# Fitting a helical minibinder to a globin-sensor domain

A tyrosine on one of the target's helices sits at the heart of this site, where both helices of a 63-residue minibinder close around it. The target is a globin-sensor domain-containing protein from Xanthobacteraceae. Every structure and every effect on binding described here is inferred by computation, and none is observed in an experiment.

Target sequence: MATPPDAETVSAPAAPLDFERLVAAVLPLDHYHRELEPLLPDLVRIVQLNDQLNGAFRRIADRAGFAEGGEVERKHLGDDAEAVHTFFEYVYFASPAFLSTVGEWPLGGVRG

Starting binder: SKKASIRRKKKLLSSIRRNVLEIVREKLSKNASEEEAREIERKVNRRLDKVEKVFFLFFALLD

Structure prediction before any mutation:
Amino acid sequence: MATPPDAETVSAPAAPLDFERLVAAVLPLDHYHRELEPLLPDLVRIVQLNDQLNGAFRRIADRAGFAEGGEVERKHLGDDAEAVHTFFEYVYFASPAFLSTVGEWPLGGVRG
Amino acid sequence: SKKASIRRKKKLLSSIRRNVLEIVREKLSKNASEEEAREIERKVNRRLDKVEKVFFLFFALLD
Repeated sequence: MATPPDAETVSAPAAPLDFERLVAAVLPLDHYHRELEPLLPDLVRIVQLNDQLNGAFRRIADRAGFAEGGEVERKHLGDDAEAVHTFFEYVYFASPAFLSTVGEWPLGGVRG
Repeated sequence: SKKASIRRKKKLLSSIRRNVLEIVREKLSKNASEEEAREIERKVNRRLDKVEKVFFLFFALLD
């Protein structure tokens, strides 16, 4: 007998995606992952604010079946690999600016 | 085409820069005086300018 239809499993509606988990799962696939781990909250925030990156990470999650417990692998980056690696690399090169502005002030303060 | 690819990458970097600066300004509003915040923001903008120049060089070399 019928269980309810699976229409709600279509993720086209803006179902809450856990971007903290998702960005953390994609980050290890990047060359700079070790250096970027301290900035994970900032990375997540950028992905949530930036329409292009938001879309890229949602597509990666869909390819990986992430909402259903799938693991993100390099193949799931797909056509979004360029945007994801560009994003991480840009933030990596900008990271001294992040560290020098707030929160890490004792060691990352303004340099003369 | 490579012109279109370079344009897409530049557009992405511009949008990321806006997001980075938004985050920096929020952190500064919580943790710095107005004068300190202005000085830090100037340094951040100079850093981001340098970062974008490196990226444009990479884009050119890859093409």

Each variant is built on the best design so far and compared with it. All substitutions are in the binder.

## Helix 1 along the target's face

What do Leu12Asn and Leu28Met do? Leu12 packs against the target's Gln52, Leu53, Ala83 and Thr86, and Leu28 against its Thr101. Predicted affinity decreases sharply. The binder shifts, Asn12 keeps only Gln52, and Met28 has no steady partner. A polar amide probably suits this largely nonpolar patch poorly, though either substitution could contribute.

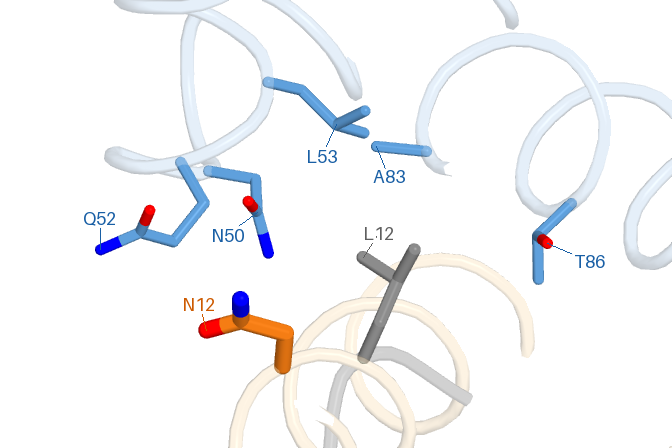
Leu12Asn near the target's Gln52, Leu53, Ala83 and Thr86, with the old side chain gray, the new one orange and target residues blue. Each close-up shows one of several predicted models, with close polar atoms joined by dashes; the discussion ignores those that don't recur across predictions.

Can aspartates serve, as in Ile16Asp with Glu26Asp? Ile16 lies against the target's Leu53, Phe87 and central Tyr90, while Glu26 forms a salt bridge with its Arg45. The result is a large decrease in predicted affinity, and no reliable pose emerges. Burying a charge among hydrophobic residues is a likely cost, and the shorter Asp26 may struggle to reach the arginine.

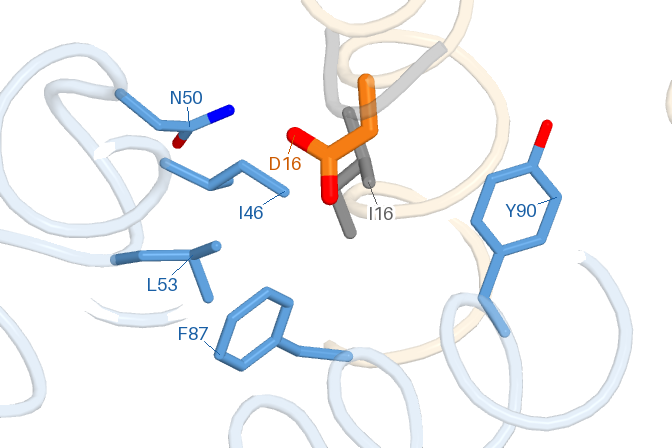
Ile16Asp, laid onto the earlier design's pose, near the target's Leu53, Phe87 and Tyr90.

What about Ile16Phe with Asn19Met? Ile16 occupies that same pocket, and Asn19 rests on the target's Ile46 and hydrogen bonds to its Asn50. Predicted affinity decreases steeply, and the binder's placement is again uncertain. The ring may be too bulky for the pocket, and methionine cannot replace the amide's hydrogen bonding.

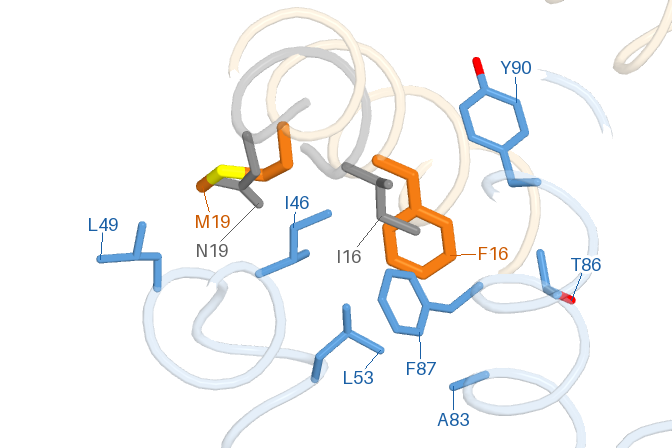
Ile16Phe and Asn19Met near the target's Ile46, Leu53, Phe87 and Tyr90.

How does the binder respond to Ile16Val and Ile23Val? Besides the pocket residue Ile16, this changes Ile23, which contacts the target's Arg45, Ile46 and Phe98. Predicted affinity increases, and this becomes the best design so far. Val16 keeps Phe87 and Tyr90, and Val23 keeps Arg45. The binder's Ser5 and Arg8 gain a hydrogen bond and a salt bridge, respectively, to the target's Glu82. Smaller nonpolar side chains may let the helix settle better, but neither valine can be credited alone.

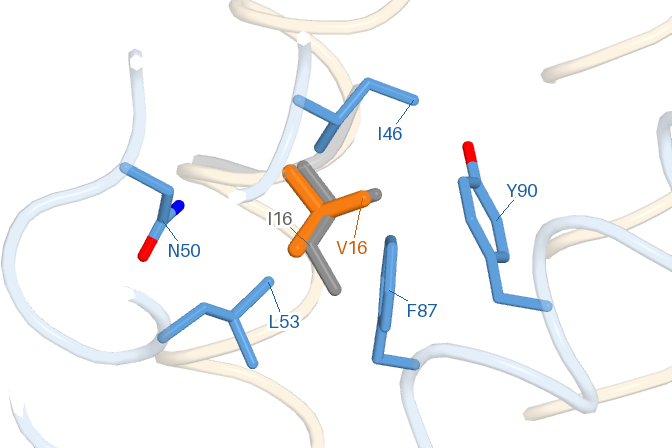
Ile16Val near the target's Leu53, Phe87 and Tyr90.

## The margins of the interface

Does Asn31Asp matter? Asn31 has no lasting contact with the target. Predicted affinity is essentially unchanged, so Asn31 stays. The aspartate finds no partner either, which probably explains the indifference.

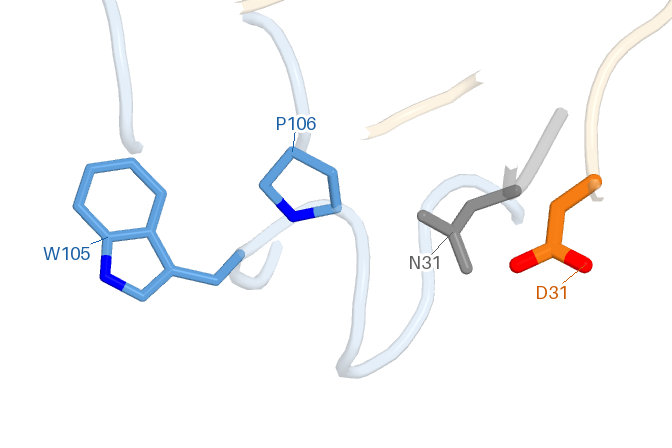
Asn31Asp with the target's Trp105 and Pro106.

What follows from Arg17His and Arg47His? Arg17 only grazes the target's Tyr90, whereas Arg47 hydrogen bonds to the backbone of its Phe93 and leans on its Ala97. Predicted affinity increases, and both histidines are carried forward. His17 still just brushes Tyr90, and His47 lightly touches Phe93, Ala94 and Trp105. These contacts do not explain the gain.

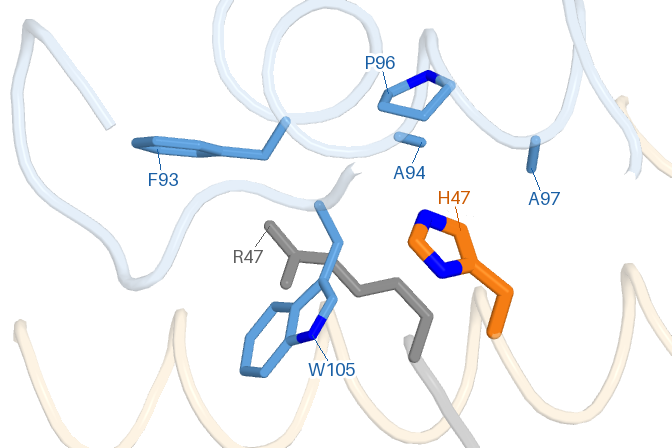
Arg47His near the target's Phe93, Ala94, Ala97 and Trp105.

## Helix 2 and the flanks of helix 1

How do Lys27Ile and Phe55Lys fare? Lys27 makes a salt bridge with the target's Asp42, and Phe55 covers its Glu89, Tyr90 and Phe93. A large decrease in predicted affinity follows. Lys55 pairs with Glu89, but the aromatic packing is gone, as are the Asp42 bridge and a hydrogen bond from the binder's Glu52 to Tyr90. The new charge pair apparently cannot repay those losses.

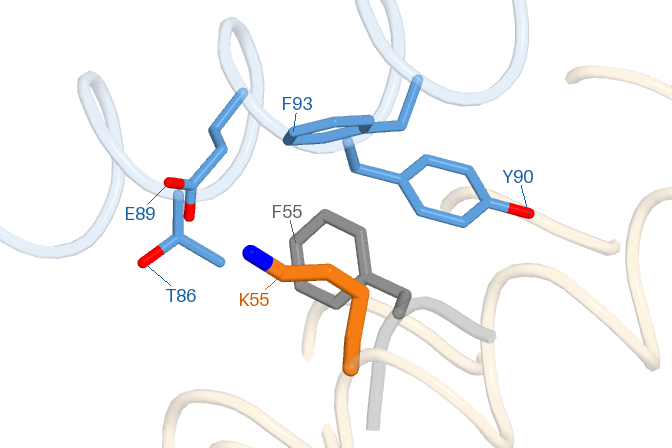
Phe55Lys near the target's Glu89, Tyr90 and Phe93.

And if those positions become Lys27Met and Phe55Asn? The same salt bridge and ring packing are involved. Predicted affinity decreases sharply here too. Met27 scarcely reaches the target's Asp42, and Asn55 only skims its Tyr90. The charge, the ring or both seem important, though these paired changes cannot separate them.

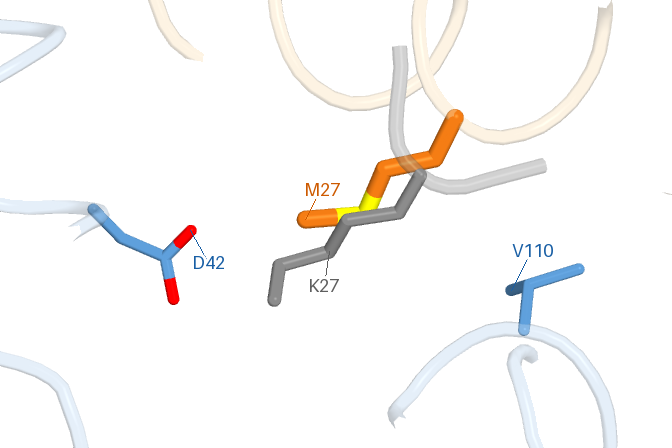
Lys27Met with the target's Asp42 and Val110.

What happens with Leu48Phe and Val54Phe? Leu48 lightly touches the target's Tyr90 and Ala94, and Val54 has no steady partner. Predicted affinity decreases greatly. Phe48 packs against Tyr90 while Phe54 remains unengaged, but the binder's Glu52 loses Tyr90 and its Val51 loses the target's Phe93. The added bulk may push helix 2 out of place.

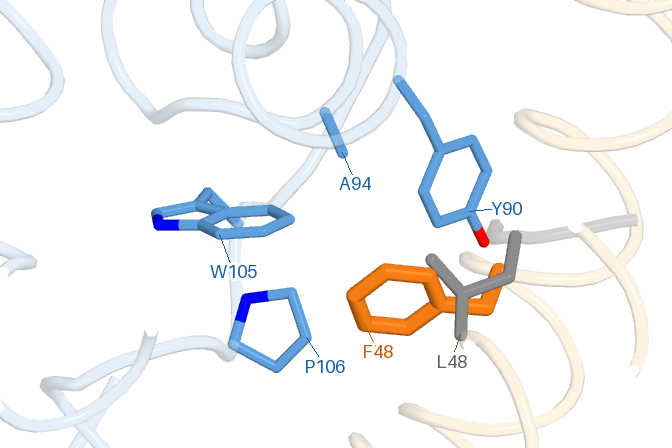
Leu48Phe near the target's Tyr90, Ala94 and Trp105.

Do Glu22Ala and Val54Leu make a difference? Glu22 rests against the target's Leu49, and Val54 makes no regular contact. Predicted affinity holds about level, and neither substitution is kept. Ala22 retains only a faint touch on Leu49, and Leu54 stays free, suggesting that both positions are peripheral.

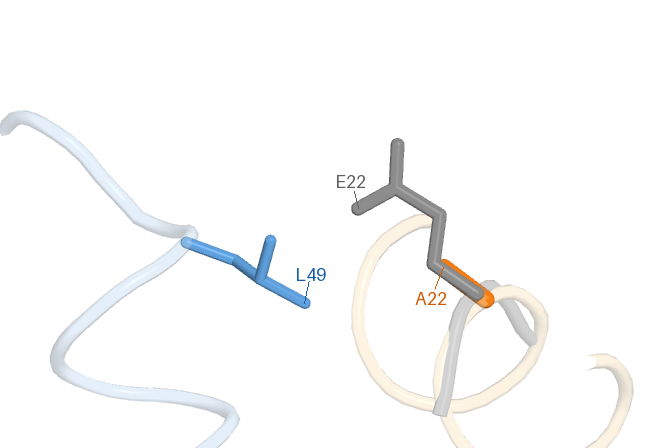
Glu22Ala beside the target's Leu49.

What comes of Arg8Trp with Leu48Gly? Arg8 forms a salt bridge with the target's Glu82, and Leu48 brushes its Tyr90 and Ala94. There is a steep decrease in predicted affinity. Trp8 packs against the target's Ala83, and Gly48 hardly meets Tyr90. Within the binder, Lys9 takes over the Glu82 bridge and His17 engages Tyr90 as Glu52 lets go. Glycine may weaken helix 2, although the tryptophan could share responsibility.

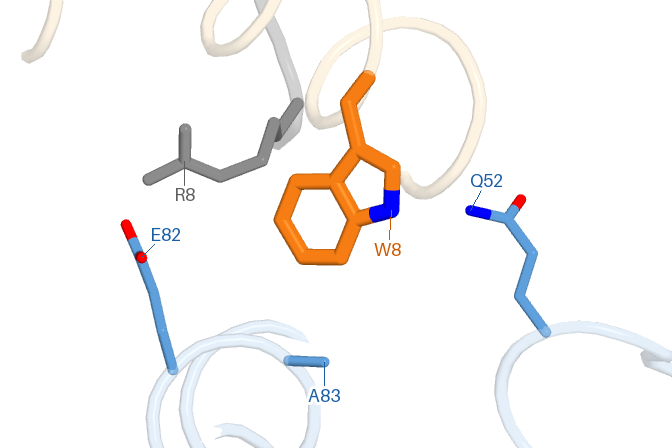
Arg8Trp near the target's Gln52, Glu82 and Ala83.

## The target's aromatic patch and its neighbors

What does His17Leu do alone? His17 makes only glancing contact with the target's Tyr90. Predicted affinity increases, making this the best design so far. Leu17 itself merely grazes the target's Ala94, but the pose shifts. The binder's Lys9 and Leu12 now engage Tyr90, and its Asn19 packs against the target's Ile46, while some packing on Gln52 and Thr86 is lost. The benefit probably comes indirectly, through this reseating.

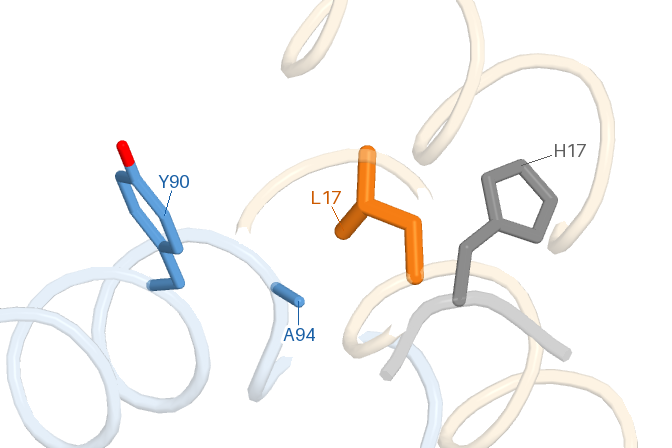
His17Leu near the target's Tyr90 and Ala94.

How about Glu26Trp with His47Ala? Glu26 pairs with the target's Arg45, and in the current pose His47 hydrogen bonds to the backbone of its Phe93 and packs against its Ala94 and Pro96. Predicted affinity decreases. Neither new residue holds a contact, and the binder's Val24, Lys27 and Leu28 come away from the target's Thr101. Losing both polar anchors plausibly loosens this end of the interface.

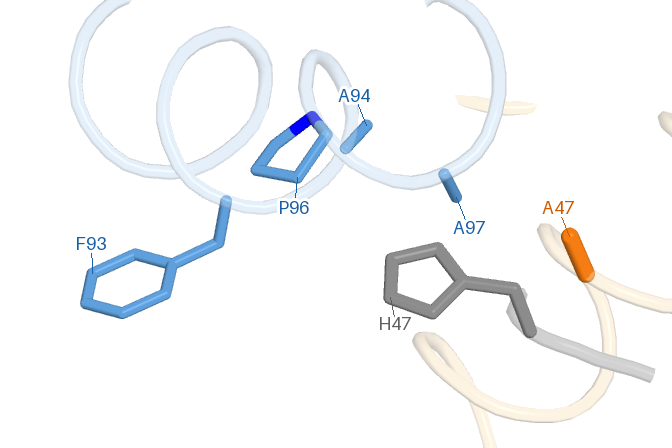
His47Ala near the target's Phe93, Ala94 and Pro96.

Where do Ser5Arg and Phe55Leu lead? Ser5 hydrogen bonds to the target's Glu82, and Phe55 lies across its Glu89, Tyr90 and Phe93. Predicted affinity decreases, even though Arg5 forms a salt bridge with Glu82 and the binder's Phe59 reaches Tyr90. Leu55 keeps Tyr90 and Phe93 but misses Glu89. It may cover the patch less well than a ring, though its effect is not isolated.

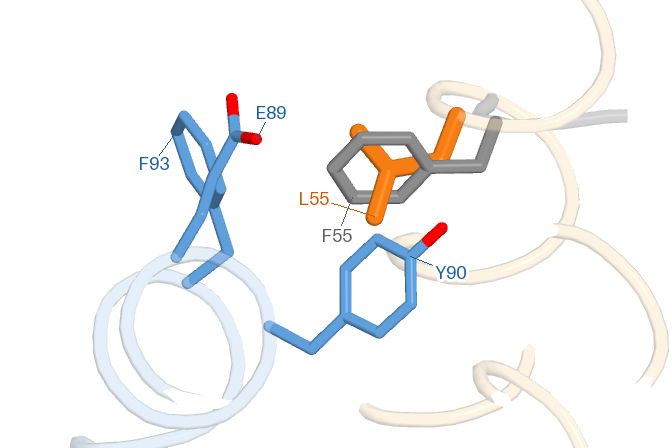
Phe55Leu near the target's Glu89, Tyr90 and Phe93.

What does Phe55Tyr change? It adds a hydroxyl to the ring lying on the target's Glu89, Tyr90 and Phe93. Predicted affinity barely moves, so Phe55 remains. Tyr55 preserves the packing and hydrogen bonds to Glu89, a bond that may do little more than replace those to water.

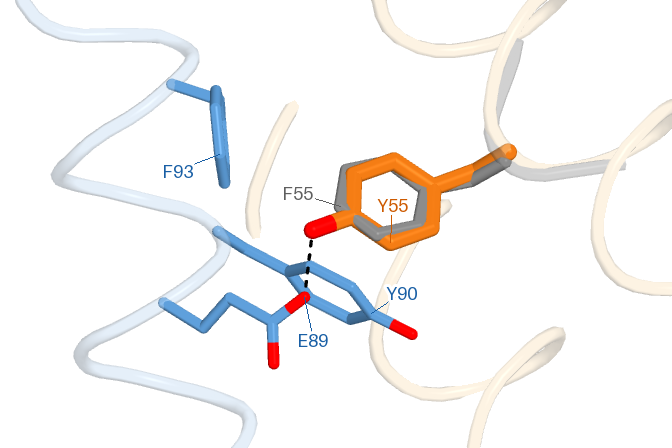
Phe55Tyr near the target's Glu89, Tyr90 and Phe93.

What is the effect of Val24Tyr? Val24 nestles among the target's Ala97, Phe98 and Thr101. Predicted affinity decreases. Tyr24 only skims the target's Pro96, while the binder's Val20 loses Ala94 and its Lys27 and Leu28 lose Thr101. The ring is probably too large and props the helix away.

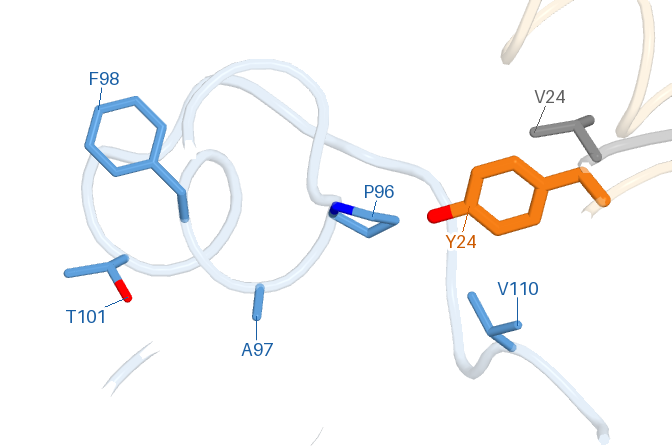
Val24Tyr near the target's Pro96, Ala97, Phe98 and Thr101.

## The resulting design

The best design overall carries Ile16Val, Arg17Leu, Ile23Val and Arg47His. Its predicted affinity is far higher than the starting binder's, and its interface is modelled with confidence.

Final binder: SKKASIRRKKKLLSSVLRNVLEVVREKLSKNASEEEAREIERKVNRHLDKVEKVFFLFFALLD

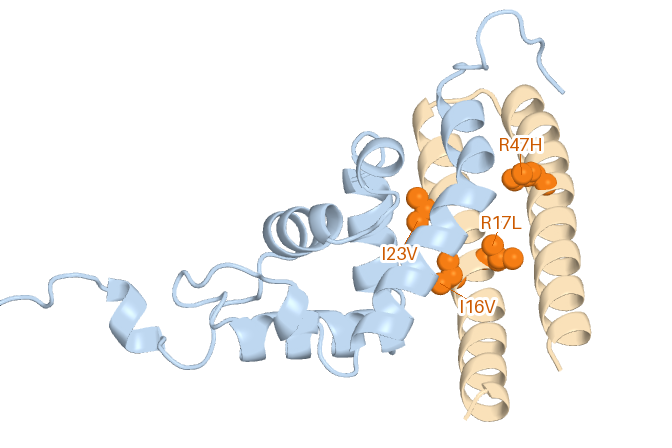
The final complex, with the target pale blue, the binder pale orange and side chains that differ from the start as orange spheres.

## What this target wants

The predictions favor a nonpolar core around the target's Tyr90, Phe87 and Phe98. On the binder, that means leucine at 12, compact valines at 16, 23 and 24, leucine over histidine at 17, and phenylalanine or tyrosine at 55 to cover the target's Tyr90 and Phe93.

Around that core, the favored design keeps polar partners: binder Ser5 and Arg8 for the target's Glu82, Ser15 and Asn19 for its Asn50, Glu26 for its Arg45, Lys27 for its Asp42, and His47 for its Phe93 backbone.

The predictions argue against a large ring at binder position 24. With less certainty, because the changes come in pairs, they also disfavor polar residues at 12, charge or bulk at 16, phenylalanine or glycine at 48, and losing the ring at 55. An added salt bridge or hydrogen bond does not by itself ensure higher predicted affinity, and the fit of the helices as a whole appears to matter more.